# Antibody variants against a KGK family protein

The starting design is an antibody Fv modelled with loops from both chains resting on a KGK family protein from Nostocales. All structures, and the effect of every edit on binding, are computed predictions rather than measurements.

Target: MSSKFIPLVCDDDVILLQQDTFKISRLKELLSHDIGIKLSREVYNFQCKLSQGSVFNTFARASIGQECIALNEIQLHFIQNCQILRIGGKGWQEGKLKIQVSKSMGDLPIQVDLEFCPDKPDEPESFLDDIRKTISNNTIANTFT

Starting design: VH: QVQLQESGPGLVKPSETLSLTCTVSGFLVGFHALHWVRQAPGKGLEWLGVIYAGEGTTYNTPFTSRLTISVDTSKNQFSLKLSSVTAADTAVYYCARQNYTYLLHWGQGTLVTVSS VL: EIVLTQSPDFQSVTPKEKVTITCRASQSIKKYLHWYQQKPDQSPKLLIKHASELQSGIPSRFSGSGSGTDFTLTINSLEAEDAATYYCQQSQKYPITFGQGTKLEIK

Modelled complex:
Amino acid sequence: MSSKFIPLVCDDDVILLQQDTFKISRLKELLSHDIGIKLSREVYNFQCKLSQGSVFNTFARASIGQECIALNEIQLHFIQNCQILRIGGKGWQEGKLKIQVSKSMGDLPIQVDLEFCPDKPDEPESFLDDIRKTISNNTIANTFT
Amino acid sequence: QVQLQESGPGLVKPSETLSLTCTVSGFLVGFHALHWVRQAPGKGLEWLGVIYAGEGTTYNTPFTSRLTISVDTSKNQFSLKLSSVTAADTAVYYCARQNYTYLLHWGQGTLVTVSS
Amino acid sequence: EIVLTQSPDFQSVTPKEKVTITCRASQSIKKYLHWYQQKPDQSPKLLIKHASELQSGIPSRFSGSGSGTDFTLTINSLEAEDAATYYCQQSQKYPITFGQGTKLEIK
Repeated sequence: MSSKFIPLVCDDDVILLQQDTFKISRLKELLSHDIGIKLSREVYNFQCKLSQGSVFNTFARASIGQECIALNEIQLHFIQNCQILRIGGKGWQEGKLKIQVSKSMGDLPIQVDLEFCPDKPDEPESFLDDIRKTISNNTIANTFT
Repeated sequence: QVQLQESGPGLVKPSETLSLTCTVSGFLVGFHALHWVRQAPGKGLEWLGVIYAGEGTTYNTPFTSRLTISVDTSKNQFSLKLSSVTAADTAVYYCARQNYTYLLHWGQGTLVTVSS
Repeated sequence: EIVLTQSPDFQSVTPKEKVTITCRASQSIKKYLHWYQQKPDQSPKLLIKHASELQSGIPSRFSGSGSGTDFTLTINSLEAEDAATYYCQQSQKYPITFGQGTKLEIK
């Protein structure tokens, strides 16, 4: 089983970043606010006396030669070391937090999604996992549903 | 400097089409979300709709059958048309530019009266 | 549609006093709540964005707080020039909606 980023969908799970802990829902809110402020800052070209709009607007278009092309969406990913404490889990688990931020020109708020990748692969060598493997390898076709 | 200015007839007869233009300076209409908001005399603010030139429009529900918002990038203007008007459409009409998710830059507003 | 309900509708206030205006959303709008001031015969003017961020050029006597469904605009020492109508506006989702307004008068 390989490690990969898994969505953090339980709002009551807790993440430790450096020395601060956050519930998932609160961390999303704080990140959305901070990144929203940064994306909302006005960009002004003083030479042309022309407002470029917000920082977001400058990423939503590209200059390609003599053309200016509207881009519909931006996506940003940030990766940071963290520890997570899942509700009902076995204590703190080290890994990497992926912060995904997306916004299109038509959307009002940014979307912030969080994912986690453990530093150590989840190992399914429990007694129950061994029993399940044995049952699934059995040539007797019994359906447990 | 960012500026928006509404223009159009101040008097419109019932059942006709109200037509307004917002002329802007200090930015290009093609790269911003642009809004129309109105205010009936003595009443609150009512959002009408928004346009982003490459994405299309979103209209407030009561206006979906009567309202058209359009942009003219060559003239750096955007427009509002509201068909089949009644006295209830008498209001000050504002154009506004969205900055991120809030309306930072507003026009001065123009009063449109619907009367025989 | 997200309904914003302001309180009070009207308030007469003595200069230098503290004024509190509330805005309640019918569902969570997180921090996507903005406050506007509108003086007679003028367009709305942005005061506070994202519930609590003071807009550039706005006097520091204005402050905002709240998240989720309950929000507050505070004027800590009312000046005569603050006589106006105040609106909250949500940008969590379309359609954009405004509160019904709160009119402040001096006296």

Binder residues carry the prefix H: (heavy chain) or L: (light chain), and target residues carry none. Numbering is sequential along each chain.

In CDR-H1, H:G26 forms a backbone-to-backbone hydrogen bond with strand residue S51, and H:F31 lies against R61, C68 and A70. CDR-H2 meets N72 and M105. In CDR-H3, H:R97 forms a salt bridge with E42, while H:Y100 leans on the helix bearing G36 and S40. The light chain touches that helix too, and gathers L:Y32, L:Y94 and L:I96 around loop residues L108 and P109.

## Step 1: H:G54N

H:G54, in CDR-H2, has no steady contact with the target. With asparagine there, predicted binding is stronger, and this variant becomes the best design so far. H:N54 rests against M105, and the pose shifts: H:F31 leaves R61, C68 and A70 for Q52, while H:H32 meets G53 and hydrogen-bonds to S51. The benefit may come from the added contact, the new seating or both.

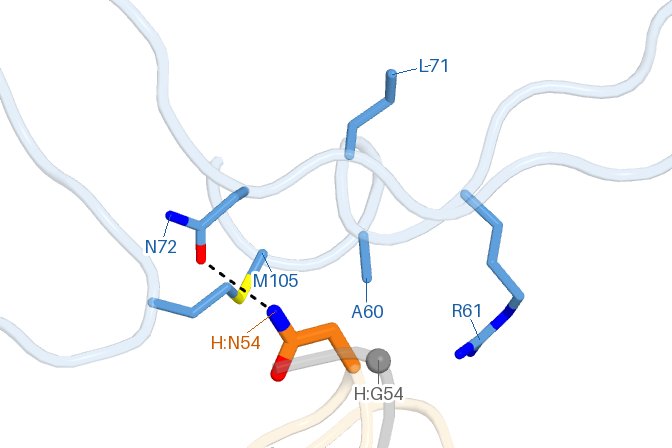
H:G54N near A60, R61, L71, N72 and M105, with the old binder laid onto the new pose, the old residue gray, the new one orange and target residues blue. The close-ups each come from a single predicted structure, whose polar contacts are dashed; a bond that most other predictions lack is treated as absent in the text.

## Step 2: H:F27N/H:Q98Y

H:F27 in CDR-H1 grazes L50 and S51, and H:Q98 in CDR-H3 just reaches L108. The pair is predicted to weaken binding greatly and is dropped. H:N27 keeps its faint contacts and H:Y98 presses on D107, but CDR-H1 loses its backbone bond to S51 and its packing against L50 and Q52. Either edit could have loosened this hold on the strand.

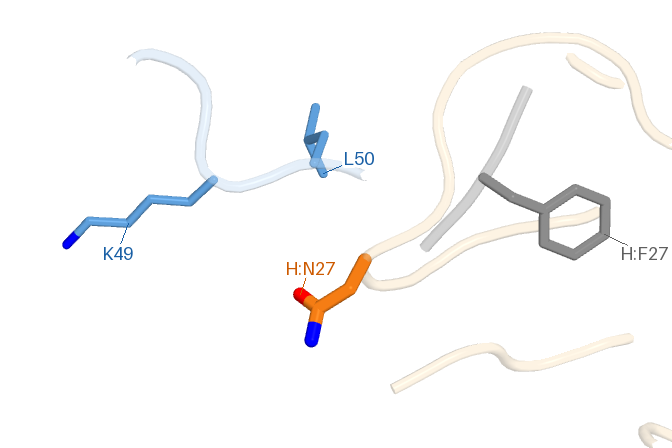
H:F27N beside K49 and L50, with the old binder laid onto the new pose.

## Step 3: H:N99S

H:N99, in CDR-H3, brushes E42. Serine leaves predicted affinity about the same and is not kept. The shorter side chain has no steady partner, suggesting that the amide contributes little in this pose.

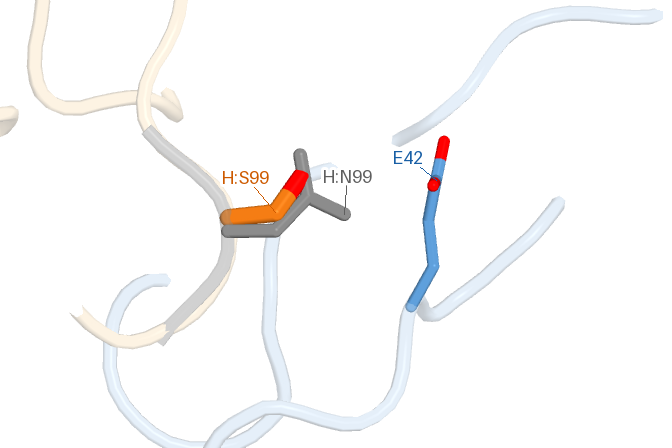
H:N99S near E42.

## Step 4: H:F31T/L:K93F

H:F31 lies against Q52, while L:K93 in CDR-L3 skims L108. Predicted binding is far weaker, and both edits are discarded. The variant cannot be placed reliably on the target, so its contacts offer no explanation, and neither edit can be singled out.

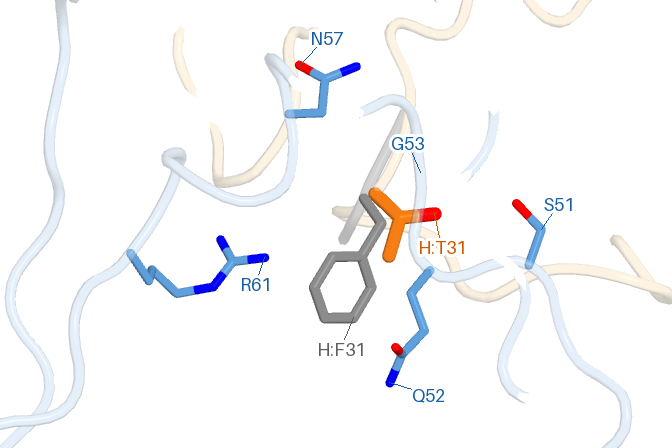
H:F31T near S51, Q52, G53, N57 and R61, with the variant laid onto the earlier design's pose.

## Step 5: H:R97K

H:R97 pairs its positive charge with E42. The predicted effect of lysine is neutral, so arginine stays. H:K97 preserves the salt bridge, and S51 trades its hydrogen bond with H:H32 for a backbone bond with H:L28. Either basic side chain appears able to serve this glutamate.

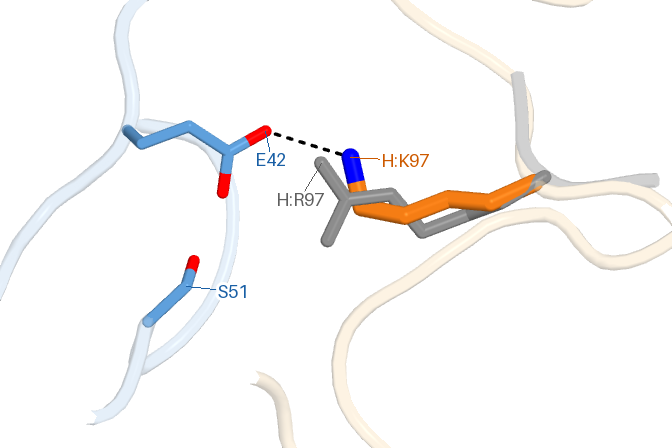
H:R97K with E42 and S51.

## Step 6: L:Q92W

L:Q92, in CDR-L3, makes glancing contact with L108 and P109. Predicted binding is essentially unchanged with tryptophan, and the edit is set aside. The indole lies on P109, and the H:F31 backbone gains a hydrogen bond to N57. Aromatic rings often pair well with proline, but here the added contact brings no evident advantage.

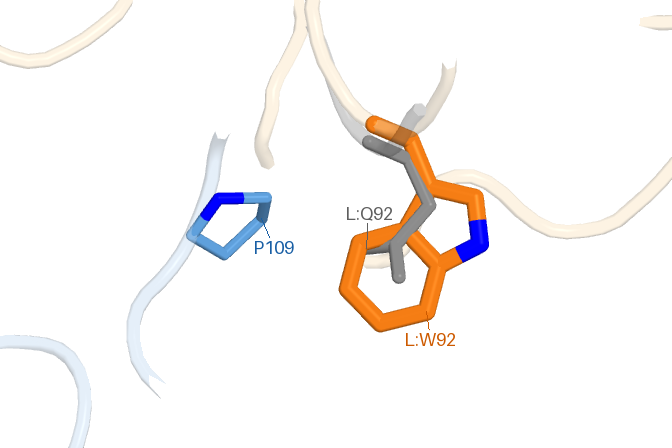
L:Q92W beside P109.

## Step 7: L:K31S

In CDR-L1, L:K31 only just reaches helix residue E29. Serine makes no appreciable difference to predicted affinity and is not carried forward. It has no steady contact itself, although L:Y32 now hydrogen-bonds to S32, L:H50 meets H33, and the bond from H:F31 to N57 appears. Any attraction between the lysine and E29 seems small or easily replaced.

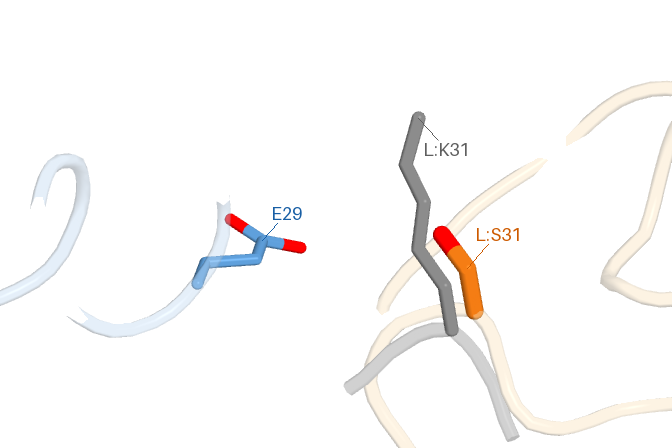
L:K31S near E29.

## Step 8: H:Q98T/L:Y94D

Both residues meet L108, H:Q98 lightly and L:Y94, in CDR-L3, more fully. Together the edits are predicted to diminish binding, and neither is kept. H:T98 and H:H35 hydrogen-bond to D107, H:F31 bonds to N57, and H:Y100 reaches K103. L:D94 still lies against L108, but H:T101 no longer does. A carboxylate is plausibly a poor neighbour for leucine, though the two edits' effects cannot be separated.

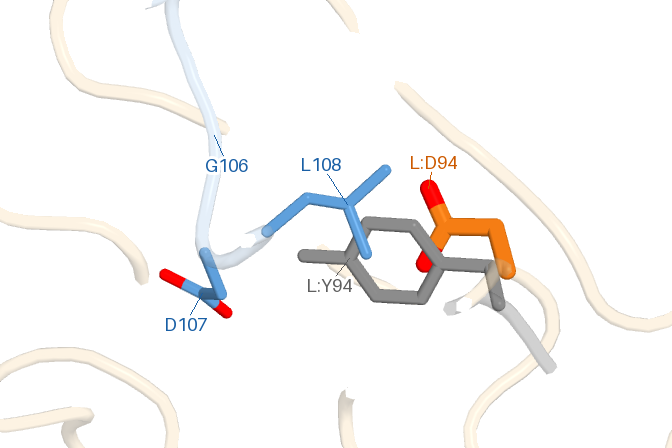
L:Y94D with G106, D107 and L108.

## Step 9: L:K31N

L:K31, with its marginal contact to E29, now becomes asparagine. Predicted binding holds level, and lysine remains. L:N31 grazes H33, L:H50 settles against that same residue, and H:F31 bonds to N57. As with serine, the result suggests that this position needs no positive charge.

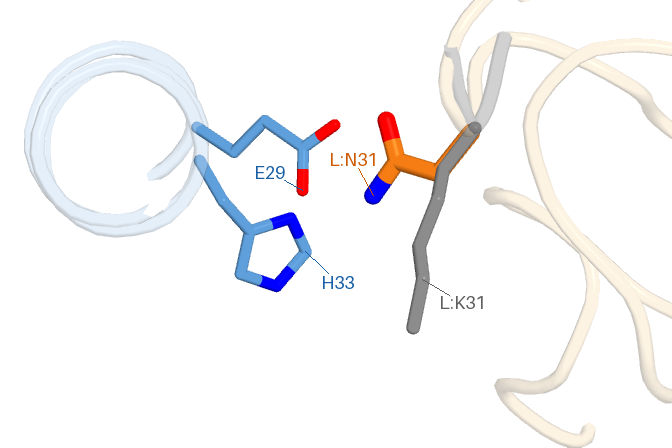
L:K31N near E29 and H33.

## Step 10: H:A33K

H:A33, in CDR-H1, lightly touches N57. The predicted effect of lysine is negative, so alanine is retained. H:K33 hydrogen-bonds to the backbone of M105 and D107, and H:F31 to N57, but the new positive charge sits close to K103. Repulsion between the two lysines may outweigh the added bonds.

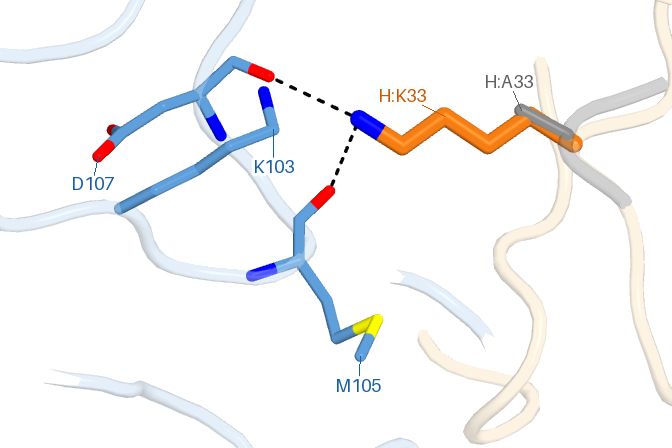
H:A33K among K103, M105 and D107.

## Step 11: H:A53V

H:A53, in CDR-H2, nestles against N57 and uses its backbone to hydrogen-bond to R61. Predicted affinity is lower with valine, which is rejected. Both contacts vanish, and H:V53 finds no steady replacement. Its branched side chain is probably too bulky for the close approach that alanine allows.

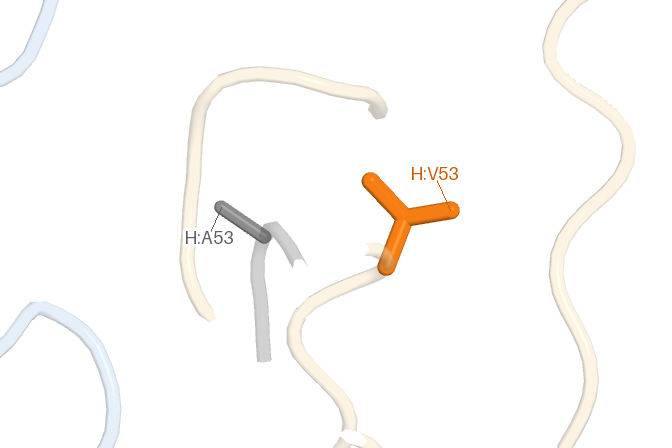
H:A53V, with the old binder laid onto the new pose and no target residue close enough to be drawn.

## Step 12: L:S91V

L:S91, in CDR-L3, sits at the fringe of L108 and P109. Valine is predicted to weaken binding, and the best design so far stands. L:V91 touches those residues just as lightly. Hydrogen bonds form from L:Y94 to the G106 backbone and from H:F31 to N57, but H:T101 loses its packing against L108. The extra bulk may disturb how the two chains enclose that leucine.

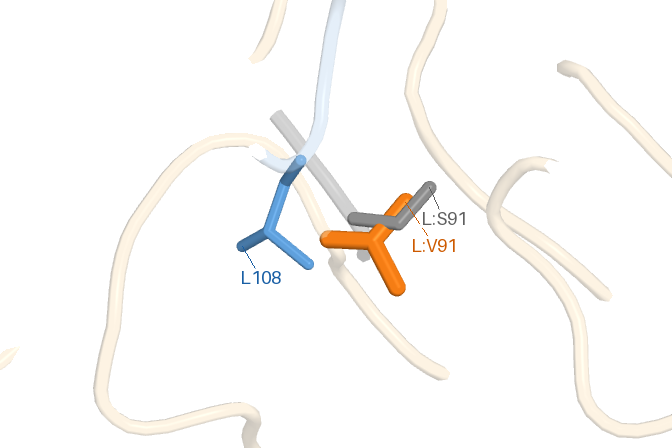
L:S91V beside L108.

## Step 13: L:S91G

The same serine, in faint contact with L108 and P109, becomes glycine. This edit is predicted to boost binding and joins H:G54N in the best design so far. The contacts are essentially unchanged and do not explain the gain. Predicted affinity rises from valine to serine to glycine, so extra room or backbone freedom may be what helps.

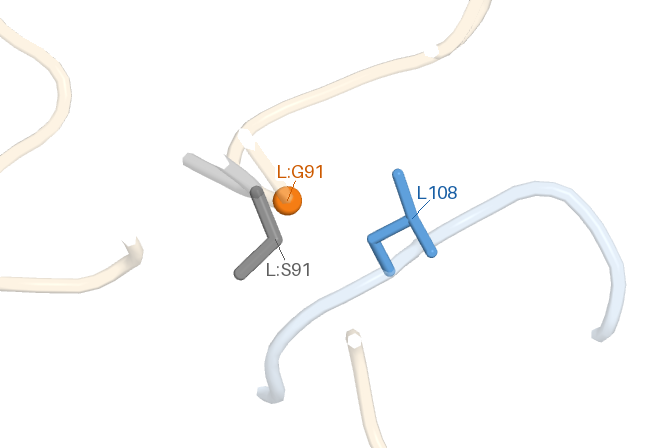
L:S91G beside L108.

## Step 14: H:F31G/L:Y94F

H:F31 rests on Q52, and L:Y94 on G106 and L108. Predicted affinity is higher, and both edits are carried forward. L:F94 keeps the tyrosine's contacts. H:G31 forms a backbone-to-backbone hydrogen bond with S54, while H:L28 forms another with S51 and packs against Q52. H:H32 gives up a bond to the G53 backbone. Removing the ring at H:31 may let CDR-H1 lie closer along the target's main chain, although neither edit is tested alone.

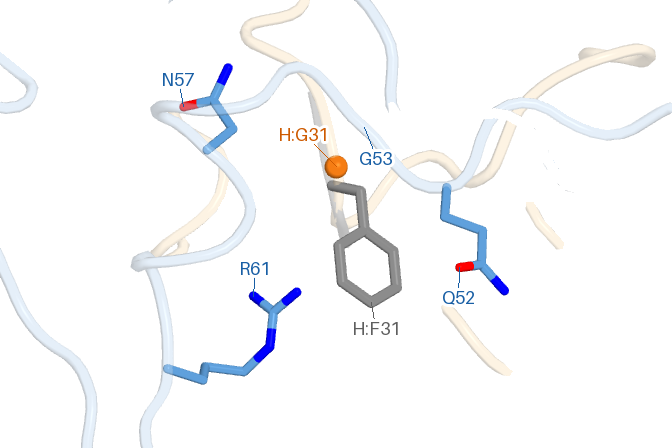
H:F31G near Q52, G53, N57 and R61.

## Step 15: H:G30D/H:H32Y

In CDR-H1, the H:G30 backbone hydrogen-bonds to R61, while H:H32 lies against E42 and G53 and bonds to S51. Predicted binding is about as strong as before, and the pair is not adopted. H:D30 keeps the backbone bond and adds packing and a salt bridge with R61. H:Y32 still bonds to S51 and covers S51, G53 and S54. However, H:R97 loses its salt bridge with E42, so one ion pair may simply offset the other.

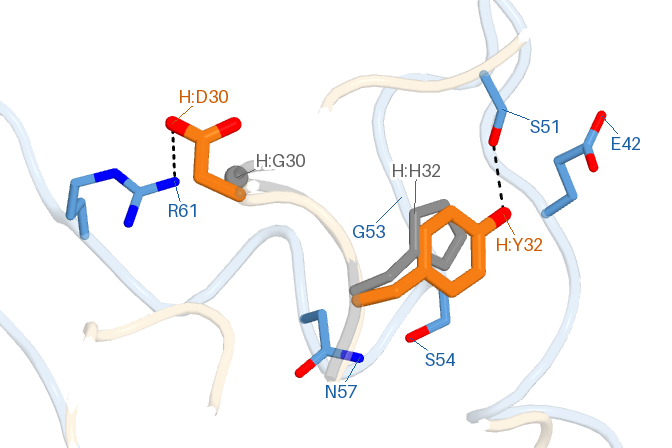
H:G30D/H:H32Y with E42, S51, G53, S54, N57 and R61.

## Step 16: L:Q92L

L:Q92 still skims L108 and P109. With leucine, the predicted effect is neutral, and glutamine stays. L:L92 makes the same glancing contacts, probably burying too little surface for its hydrophobicity to matter.

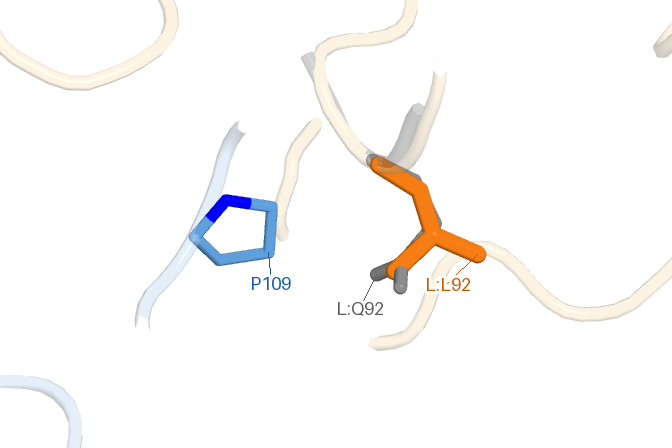
L:Q92L beside P109.

## Step 17: L:Q92Y/L:F94Y

L:Q92 borders L108 and P109, and L:F94 lies over G106 and L108. Tyrosine at both positions leaves predicted affinity much the same, and neither edit is kept. L:Y92 rests on P109, L:Y94 retains the phenylalanine's contacts, and H:G30 loses its backbone bond to R61. Either ring seems acceptable at L:94. This hints that H:F31G matters more in step 14, though the accompanying L:Q92Y leaves that uncertain.

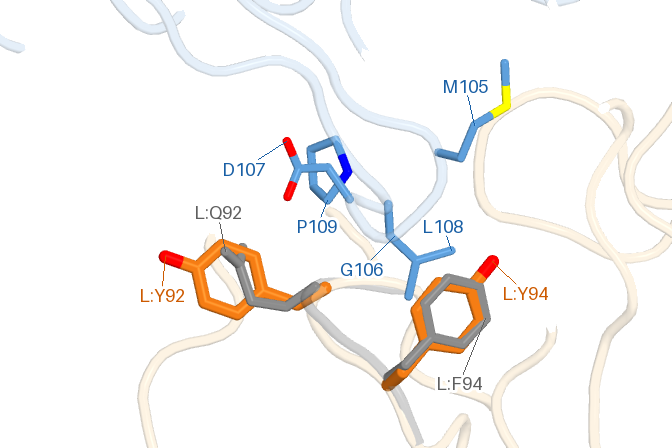
L:Q92Y/L:F94Y along M105, G106, D107, L108 and P109.

## The final design and what the target favors

The best design overall is that of step 14, H:F31G/H:G54N/L:S91G/L:Y94F. Its predicted binding is far stronger than that of the starting design, and its interface is modelled with confidence.

Final design: VH: QVQLQESGPGLVKPSETLSLTCTVSGFLVGGHALHWVRQAPGKGLEWLGVIYANEGTTYNTPFTSRLTISVDTSKNQFSLKLSSVTAADTAVYYCARQNYTYLLHWGQGTLVTVSS VL: EIVLTQSPDFQSVTPKEKVTITCRASQSIKKYLHWYQQKPDQSPKLLIKHASELQSGIPSRFSGSGSGTDFTLTINSLEAEDAATYYCQQGQKFPITFGQGTKLEIK

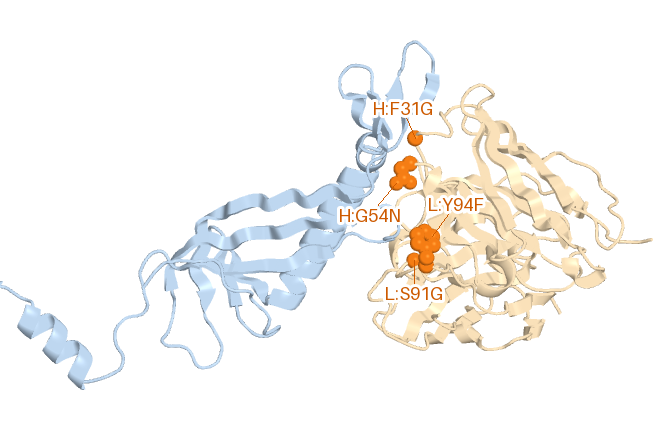
The whole final complex, with the target pale blue, the binder pale orange and side chains that differ from the start shown as orange spheres.

The predictions favor a binder that lays CDR-H1 along the target from L50 to S54, with backbone bonds from H:G26 and H:L28 to S51 and from a glycine at H:31 to S54. In CDR-H2, they favor a small alanine at H:53 beside N57 and R61, and an asparagine at H:54, which in the final complex touches A60 and M105 and hydrogen-bonds to the L71 backbone. Arginine or lysine at H:97 complements E42, and the ring of H:Y100, never varied, covers G36, S40 and P109.

Around L108 and P109, the favored surface is largely nonpolar: H:T101, L:Y32, L:I96 and an aromatic ring at L:94, with glycine at L:91. The more peripheral L:31 and L:92 accept every replacement tried, without predicted gain.

The predictions disfavor valine's bulk at H:53 or L:91, and lysine at H:33 near K103. They also disfavor H:F27N/H:Q98Y, H:F31T/L:K93F and H:Q98T/L:Y94D, which can be judged only as pairs. Against this target, close backbone fit and an undisturbed enclosure of L108 appear to count for more in predicted binding than simply adding hydrogen bonds.